SpaI is an immunity lipoprotein that protects Bacillus subtilis from subtilin, the antimicrobial peptide it produces. The site considered here spans several strands, a short helix and a long loop, and mixes exposed nonpolar side chains with charged ones.

Target sequence: GSTMHFTDDNENDTSETMESLIDKGKLDQVVYDDQLYHLKEKVDEDKKGKVIGAIGQTFFVDGDGKRWSEEELKEPYISNNPDEIREKKPLRYGKVYSTNEDSDAKDEIIVEFNREYYRAVLIKNEKE

Starting binder sequence: SREMLEALARRIEGAINAIAALKEEKAQYERALKEAEEDDKDDIEFTIAEVQMKIYYNNSVLAQSIKYFKEELKRYLAQ

The two are predicted to dock like this:
Amino acid sequence: GSTMHFTDDNENDTSETMESLIDKGKLDQVVYDDQLYHLKEKVDEDKKGKVIGAIGQTFFVDGDGKRWSEEELKEPYISNNPDEIREKKPLRYGKVYSTNEDSDAKDEIIVEFNREYYRAVLIKNEKE
Amino acid sequence: SREMLEALARRIEGAINAIAALKEEKAQYERALKEAEEDDKDDIEFTIAEVQMKIYYNNSVLAQSIKYFKEELKRYLAQ
């Protein structure tokens, strides 16, 4: 037997997770298919092509940027200031689409985030 | 004061009622999610998350109001 199969690894593979990006306050970035993308402008629905995958995750953050796990959220928050109740907001990342121009979505994809569609551009993993 | 106790009691009742209504609302969206087309599911999921956050908010209002009601009652009864 002599069969060898190699798949080129994408040098843009990242160790970041959606959680780590949010914890760092990098809300303009997402992880998809082990690659890091920078969210750019909102786009109209007619810019999306085919569904190519999904992030499919919901996170909760407060006004200070702290991410709250579901376990933390189940415990009521009690402040020493009776007028203060800390609000949290959902961050819902949904499906991921190719652009309507080219189904080869390696460099540019469309990400559904909080009911809107955003163009997202691949980020190089190497930093100097 | 009696006025403070009455205000906290109304806040407790309001939170209880809000939680019950929000849980029913969440259940309605969860049923809608089961019947939704794939393209609509992310929007419904986001709505469910928003309702869930309102439930958590009211759980906190309830717990806080109960804590301060107990503290105020102790002061009132100590006079």

The binder is a 79-residue miniprotein that meets SpaI through its second helix. The early turns of this helix face target R92, K95 and R115, the middle covers target F60, L73 and P90, and the later turns follow the target loop from P76 to E87. All structures and binding effects are computed in silico, and none is measured. Each trial makes paired substitutions in the binder and is compared with the parent sequence, meaning the best design up to that point.

Trial 1 tests D42E/Y56I, which is predicted to bind far less well than the parent sequence. In the parent, binder D42 forms salt bridges with target R92 and K95, and binder Y56 rests on target L73. The variant has no reliable docking arrangement, so its contacts are unknown. Isoleucine may lack the reach of the tyrosine ring, but the two effects cannot be separated here.

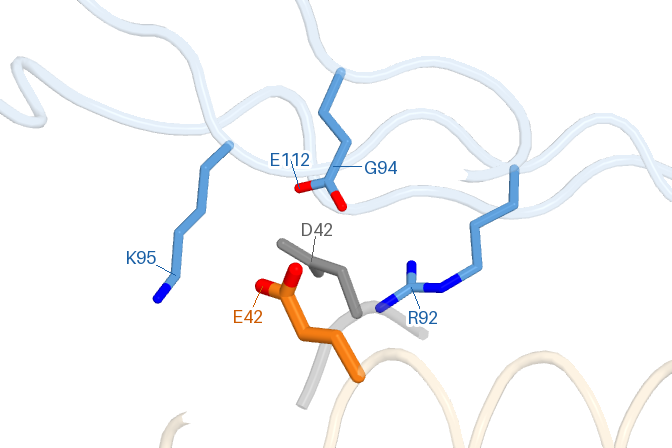
D42E beside target R92, G94, K95 and E112, with the old side chain gray, the new one orange and target residues blue. Throughout, dashed lines are the polar contacts of just the one model drawn; the description keeps to bonds found in a majority of the models.

In trial 2, introducing E45F/Y57L sharply lowers predicted binding. Binder E45 originally lies against target R92, and binder Y57 against target I85 and E87. No dependable complex emerges. Both replacements are purely nonpolar, which may suit their charged neighbors poorly.

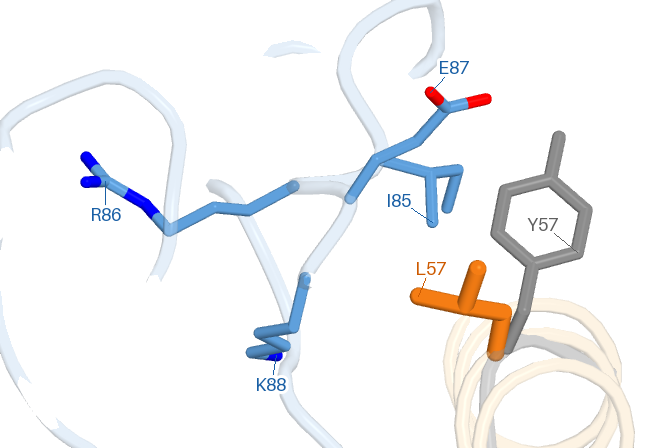
Y57L overlaid on the parent pose, near target I85 and E87.

In trial 3, as a result of E38K/F46Q, computed affinity falls steeply. The substitutions reverse the charge that pairs with target K95 and remove a ring lying across target P90, R92, N114 and R115. The model cannot place this variant with confidence. Charge repulsion and lost packing are both plausible causes.

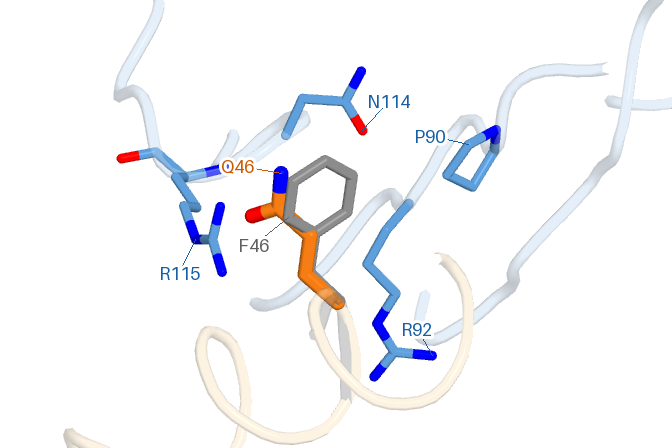
F46Q overlaid on the parent pose, near target P90, R92, N114 and R115.

In trial 4, the modelled grip of the D43E/Y56K variant loosens greatly. Binder D43 normally pairs with target R115, while binder Y56 covers target L73, and the variant's placement is uncertain. Glutamate preserves the charge, whereas lysine gives up the aromatic face. This second loss involving position 56 hints that the ring matters.

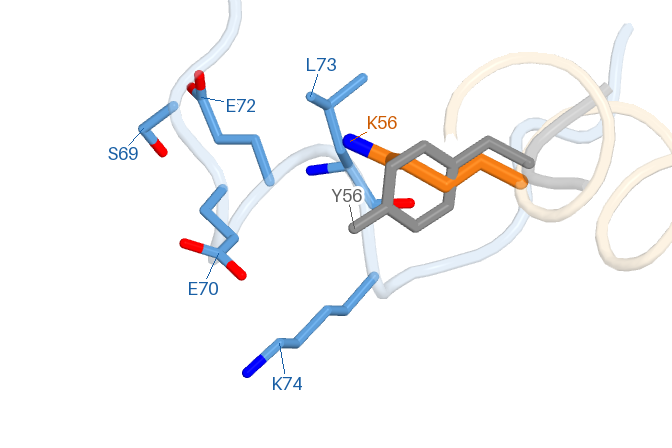
Y56K overlaid on the parent pose, near target E70, L73 and K74.

In trial 5, D42E/Y57R improves predicted binding. Binder E42 keeps the salt bridge to target R92 and the packing on G94 and E112, but no longer engages K95. Binder R57 lies along target I85 and E87 as the tyrosine did, and adds a salt bridge to E87. Arginine seems well suited to this spot, with a hydrocarbon stem for the isoleucine and a positive tip for the glutamate. Binder R11, on the first helix, also gains a salt bridge to target D83.

Neither substitution is isolated, although the tolerance of D42E here points toward Y56I as the liability in trial 1. The D42E/Y57R variant becomes the parent sequence.

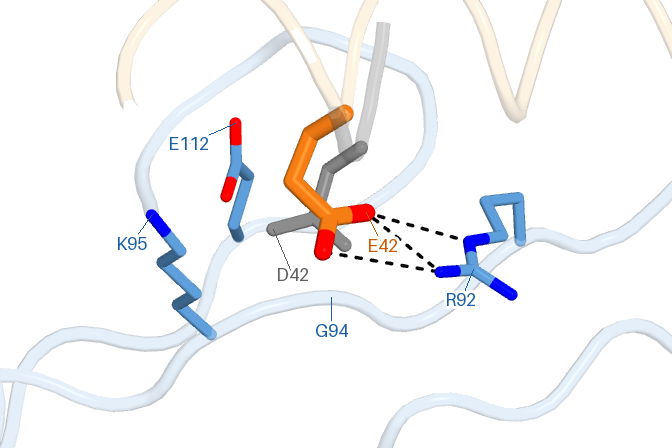
D42E beside target R92, G94, K95 and E112.

In trial 6, relative to the new parent, R11F/M53G greatly weakens the computed association. Binder R11 had bonded to target D83 and the backbone of P82, and binder M53 had packed on target F60 and K88. The variant does not settle into a credible complex. Phenylalanine cannot make those polar bonds, and glycine both empties a central packing position and tends to destabilize helices, so either could be responsible.

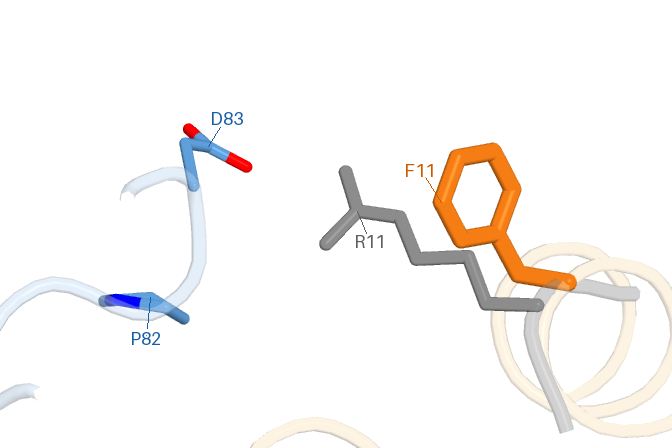
R11F overlaid on the parent pose, near target P82 and D83.

Trial 7 tests R11L/E42N, which underperforms the parent sequence in predicted binding. Binder L11 makes no lasting contact where arginine held target P82 and D83. Binder N42 exchanges the salt bridge to target R92 for a hydrogen bond, and binder R57 and V61 lose their packing on the target loop. A new salt bridge from binder E45 to target R92 evidently does not compensate, suggesting that one or both of the original charges help seat the binder.

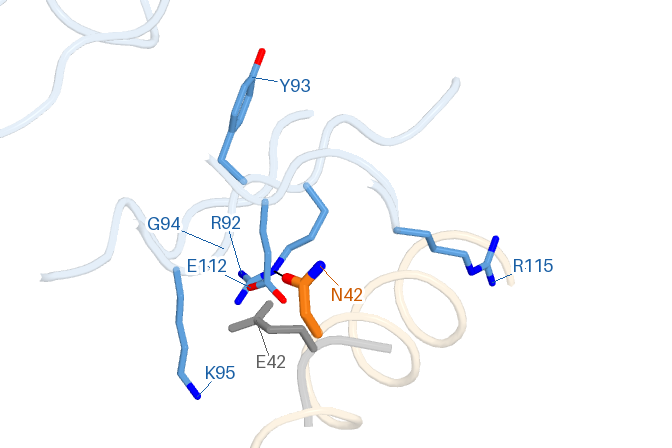
E42N beside target R92, G94, K95 and E112.

In trial 8, introducing M4R/A49L raises predicted binding substantially. Alanine at binder position 49 touched only target F60, whereas leucine reaches F60, P90 and R92. Binder M53 extends its packing to target K89 and P90, and binder E45 forms a salt bridge with target R92, although binder E38 lets go of target K95.

Position 4 has no stable contact with SpaI as either methionine or arginine. The likeliest explanation is therefore that leucine fills nonpolar space left open by alanine, though an indirect effect of M4R is not excluded. Both substitutions are carried into the parent sequence.

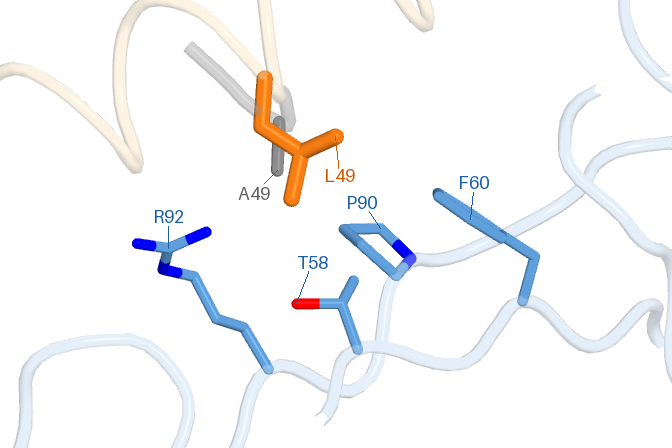
A49L beside target T58, F60, P90 and R92.

In trial 9, as a result of E42D/N59E, computed affinity drops sharply. In the parent, binder E42 pairs with target R92 despite the nearby like charge of target E112, and binder N59 only grazes target P76. No trustworthy pose is obtained. Aspartate at position 42 was compatible with the starting complex, which casts some suspicion on N59E, but the contacts do not explain so large a loss.

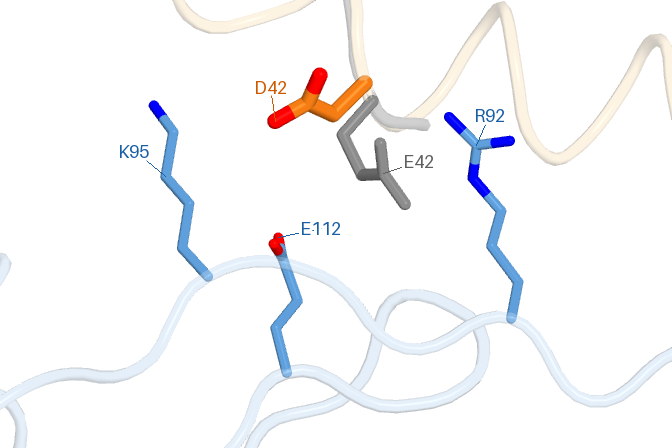
E42D overlaid on the parent pose, near target R92, K95 and E112.

In trial 10, the predicted grip of the L49A/R57T variant loosens considerably. Binder A49 retains target P90 but loses F60 and R92, and binder M53 withdraws from target L73 and K89. Binder T57 scarcely reaches target I85 and makes no salt bridge to E87. Binder E38 regains target K95 without rescuing the variant. The result is consistent with a need for longer side chains at positions 49 and 57.

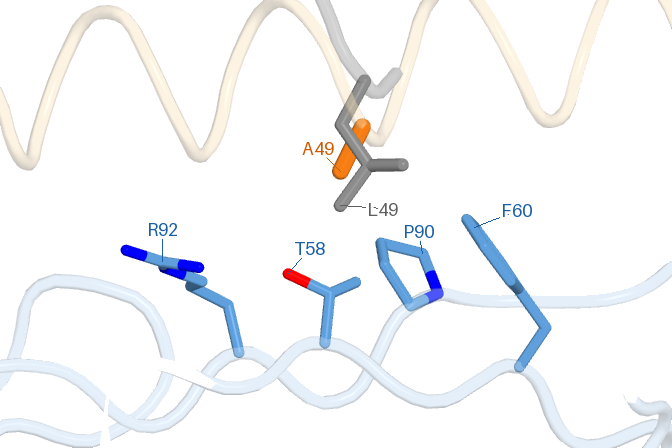
L49A beside target T58, F60, P90 and R92.

In trial 11, S60V/Q64N strongly weakens modelled binding. Binder V60 packs on target P76, Y77 and I85, but lacks the hydroxyl with which serine bonded to the Y77 backbone. Binder Q64 had hydrogen-bonded to the backbone of target S79, P82 and E84, and the shorter asparagine keeps only the bond to S79. Farther away, the salt bridge from binder E50 to target R115 disappears. Added nonpolar contact appears to be a poor exchange for well-placed bonds to this loop.

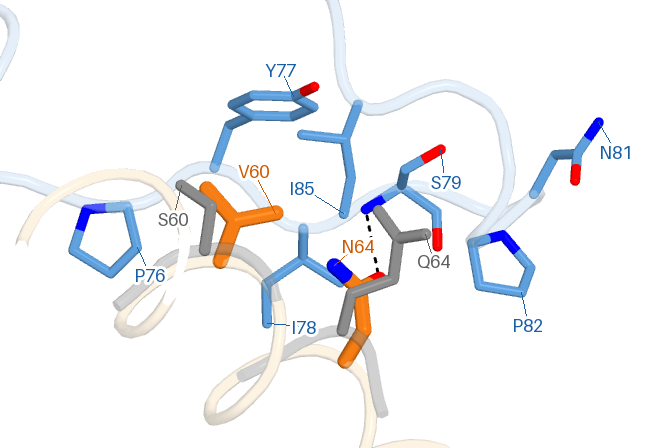
S60V/Q64N beside target P76, Y77, I78, S79, P82 and I85.

In trial 12, relative to the parent, Y56M/K67I markedly weakens the predicted association. By this stage binder Y56 packs on target E70, L73 and K74 and hydrogen-bonds to E70, while binder K67 lies against target I78. The variant's position on SpaI is unresolved. Like isoleucine and lysine before it, methionine supplies neither ring nor hydroxyl at position 56, although K67I may also contribute.

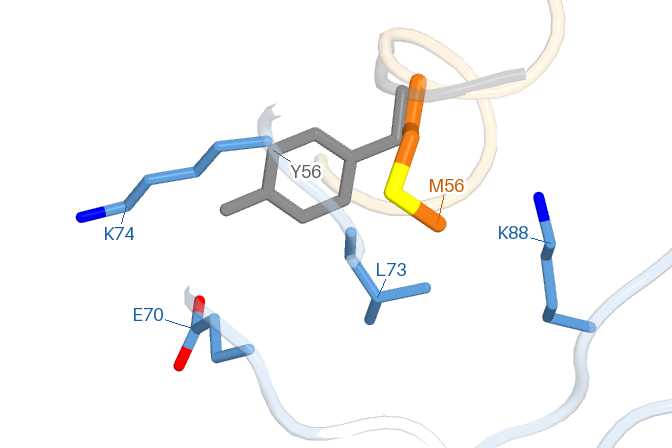
Y56M overlaid on the parent pose, near target E70, L73, K74 and K88.

Trial 13 tests D43E/Q64T, which falls far below the parent sequence in computed binding. The substitutions lengthen the acidic partner of target R115 and shorten the side chain that bonds to the backbone of target S79, P82 and E84. No convincing complex is found. Threonine is probably too short to span the loop as glutamine does, but D43E has also appeared in an earlier loss.

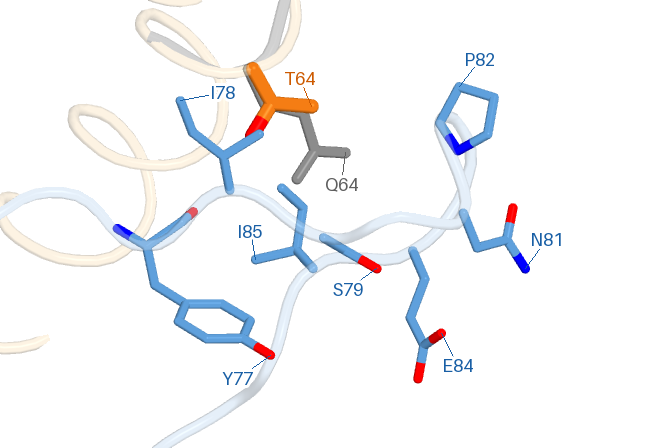
Q64T overlaid on the parent pose, near target I78, S79, P82 and E84.

In trial 14, introducing L49R/Y68F greatly lowers predicted binding. Binder R49 still touches target F60 and finds a salt bridge with E70, but gives up P90 and R92. Binder F68 keeps its ring on target P82 while losing the hydroxyl's bonds to the S79 and N80 backbone. Binder D43 also parts from target R115. A new ion pair apparently cannot offset the lost packing and hydrogen bonds.

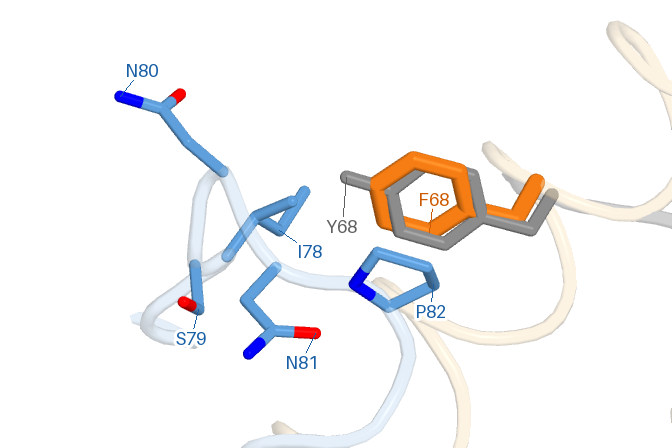
Y68F beside target I78, S79, N80, N81 and P82.

In trial 15, as a result of R57Y/N59V, modelled affinity decreases. Binder Y57 still packs on target I85 but no longer engages E87. Binder V59 packs on target P76, which asparagine only brushed, while binder Y56 loses its hold on target E70. Together with trial 5, this supports arginine over tyrosine at position 57, though both comparisons include another substitution.

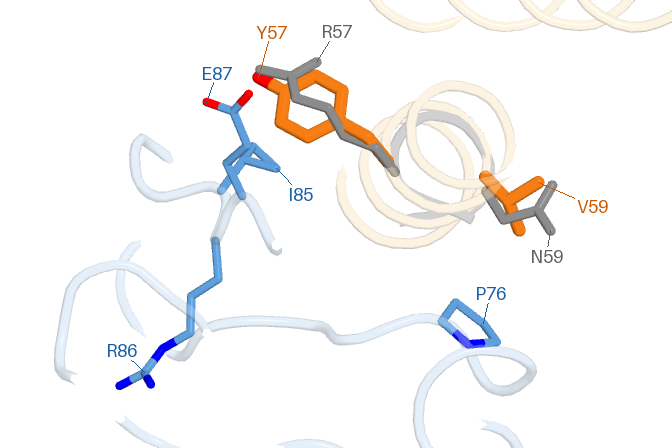
R57Y/N59V beside target P76, I85, R86 and E87.

In trial 16, the computed grip of the R57H/S60L variant loosens severely. Binder H57 makes only glancing contact with target I85, R86 and E87, and the salt bridge is gone. Binder L60 packs on target P76 and I85 in place of serine's bond to the Y77 backbone. Binder R11, A63 and Q64 also lose contacts along the loop, suggesting that the helix no longer sits as snugly against it.

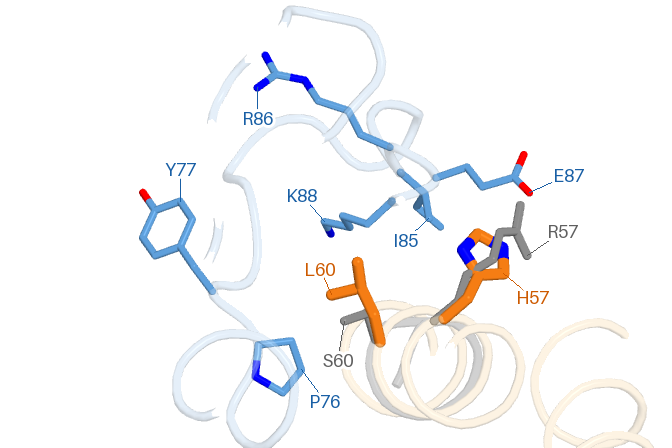
R57H/S60L beside target P76, Y77, I85 and E87.

In trial 17, E42R/D43E weakens predicted binding by a wide margin. The parent's E42 and D43 pair with target R92 and R115, respectively, and the variant cannot be docked reliably. Arginine at position 42 might have complemented target E112, but it would also confront R92 with a like charge. D43E again accompanies a large loss, so the length of this acid may matter as well.

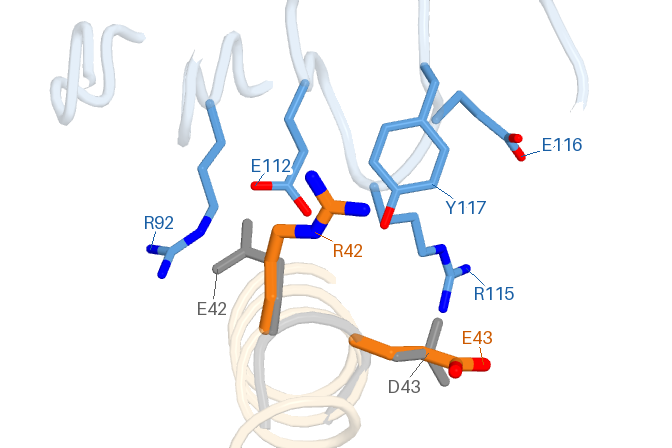
E42R/D43E overlaid on the parent pose, near target R92, E112 and R115.

In trial 18, relative to the parent, E45V/E50A substantially weakens the modelled association. The substitutions remove acids that form salt bridges with target R92 and R115, and no well-defined complex results. Lost charge complementarity is a reasonable explanation, perhaps compounded by valine's low helix propensity.

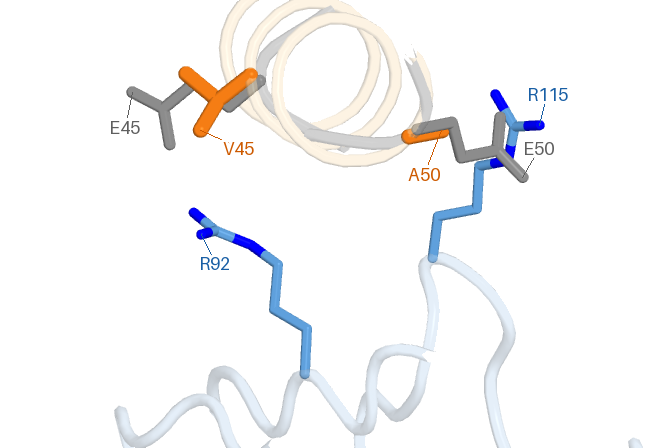
E45V/E50A overlaid on the parent pose, near target R92 and R115.

Trial 19 tests D43Y/S60F, which is expected to bind much more weakly than the parent sequence. Aromatic rings replace the acid that pairs with target R115 and the hydroxyl that bonds to the backbone of target Y77. The binding mode is too uncertain to assign contacts. As with valine and leucine, a larger nonpolar residue at binder position 60 forfeits a hydrogen bond and may crowd the loop.

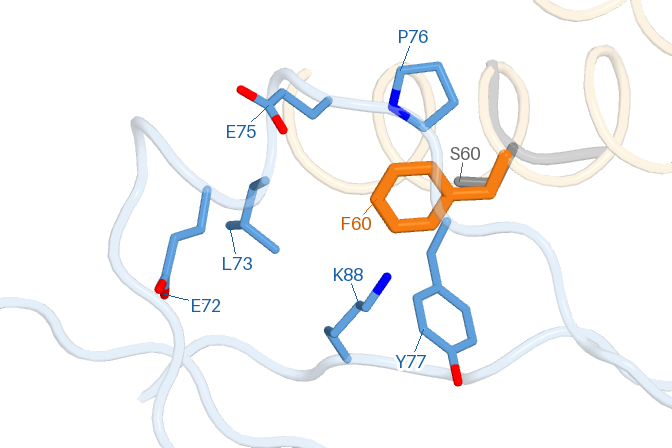
S60F overlaid on the parent pose, near target L73, P76 and Y77.

The best design overall is the one from trial 8, which carries M4R/D42E/A49L/Y57R. It is predicted to bind far better than the starting design, and its interface is modelled with confidence.

Final binder sequence: SRERLEALARRIEGAINAIAALKEEKAQYERALKEAEEDDKEDIEFTILEVQMKIYRNNSVLAQSIKYFKEELKRYLAQ

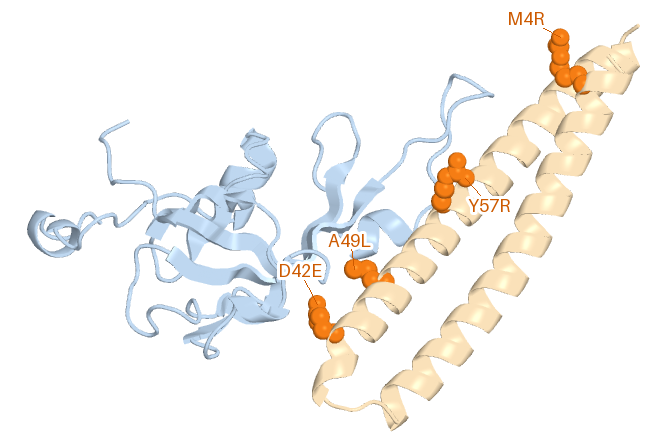
The final complex, with SpaI pale blue, the binder pale orange and side chains that differ from the start as orange spheres.

The predictions favor a helix with an acidic end, a well-filled nonpolar middle and precise polar contacts along the target loop, although paired substitutions leave each individual preference an inference. At the acidic end, binder E42 and E45 complement target R92, and binder D43 and E50 complement target R115, whereas contact with target K95 appears dispensable. In the middle, binder F46, L49 and M53 together cover target F60, L73 and P90, with leucine favored over alanine or arginine at position 49. Binder Y56 offers a ring to target L73 and a hydroxyl to target E70.

Along the loop, the predictions favor a long, positive side chain at binder position 57 for target I85 and E87, and arginine at position 11 for target D83. The loop's backbone is best met by a small serine at binder position 60, a full-length glutamine at 64 and a tyrosine at 68. They argue against shrinking the central side chains, removing or reversing the acids that face the target arginines, and trading backbone hydrogen bonds for nonpolar bulk.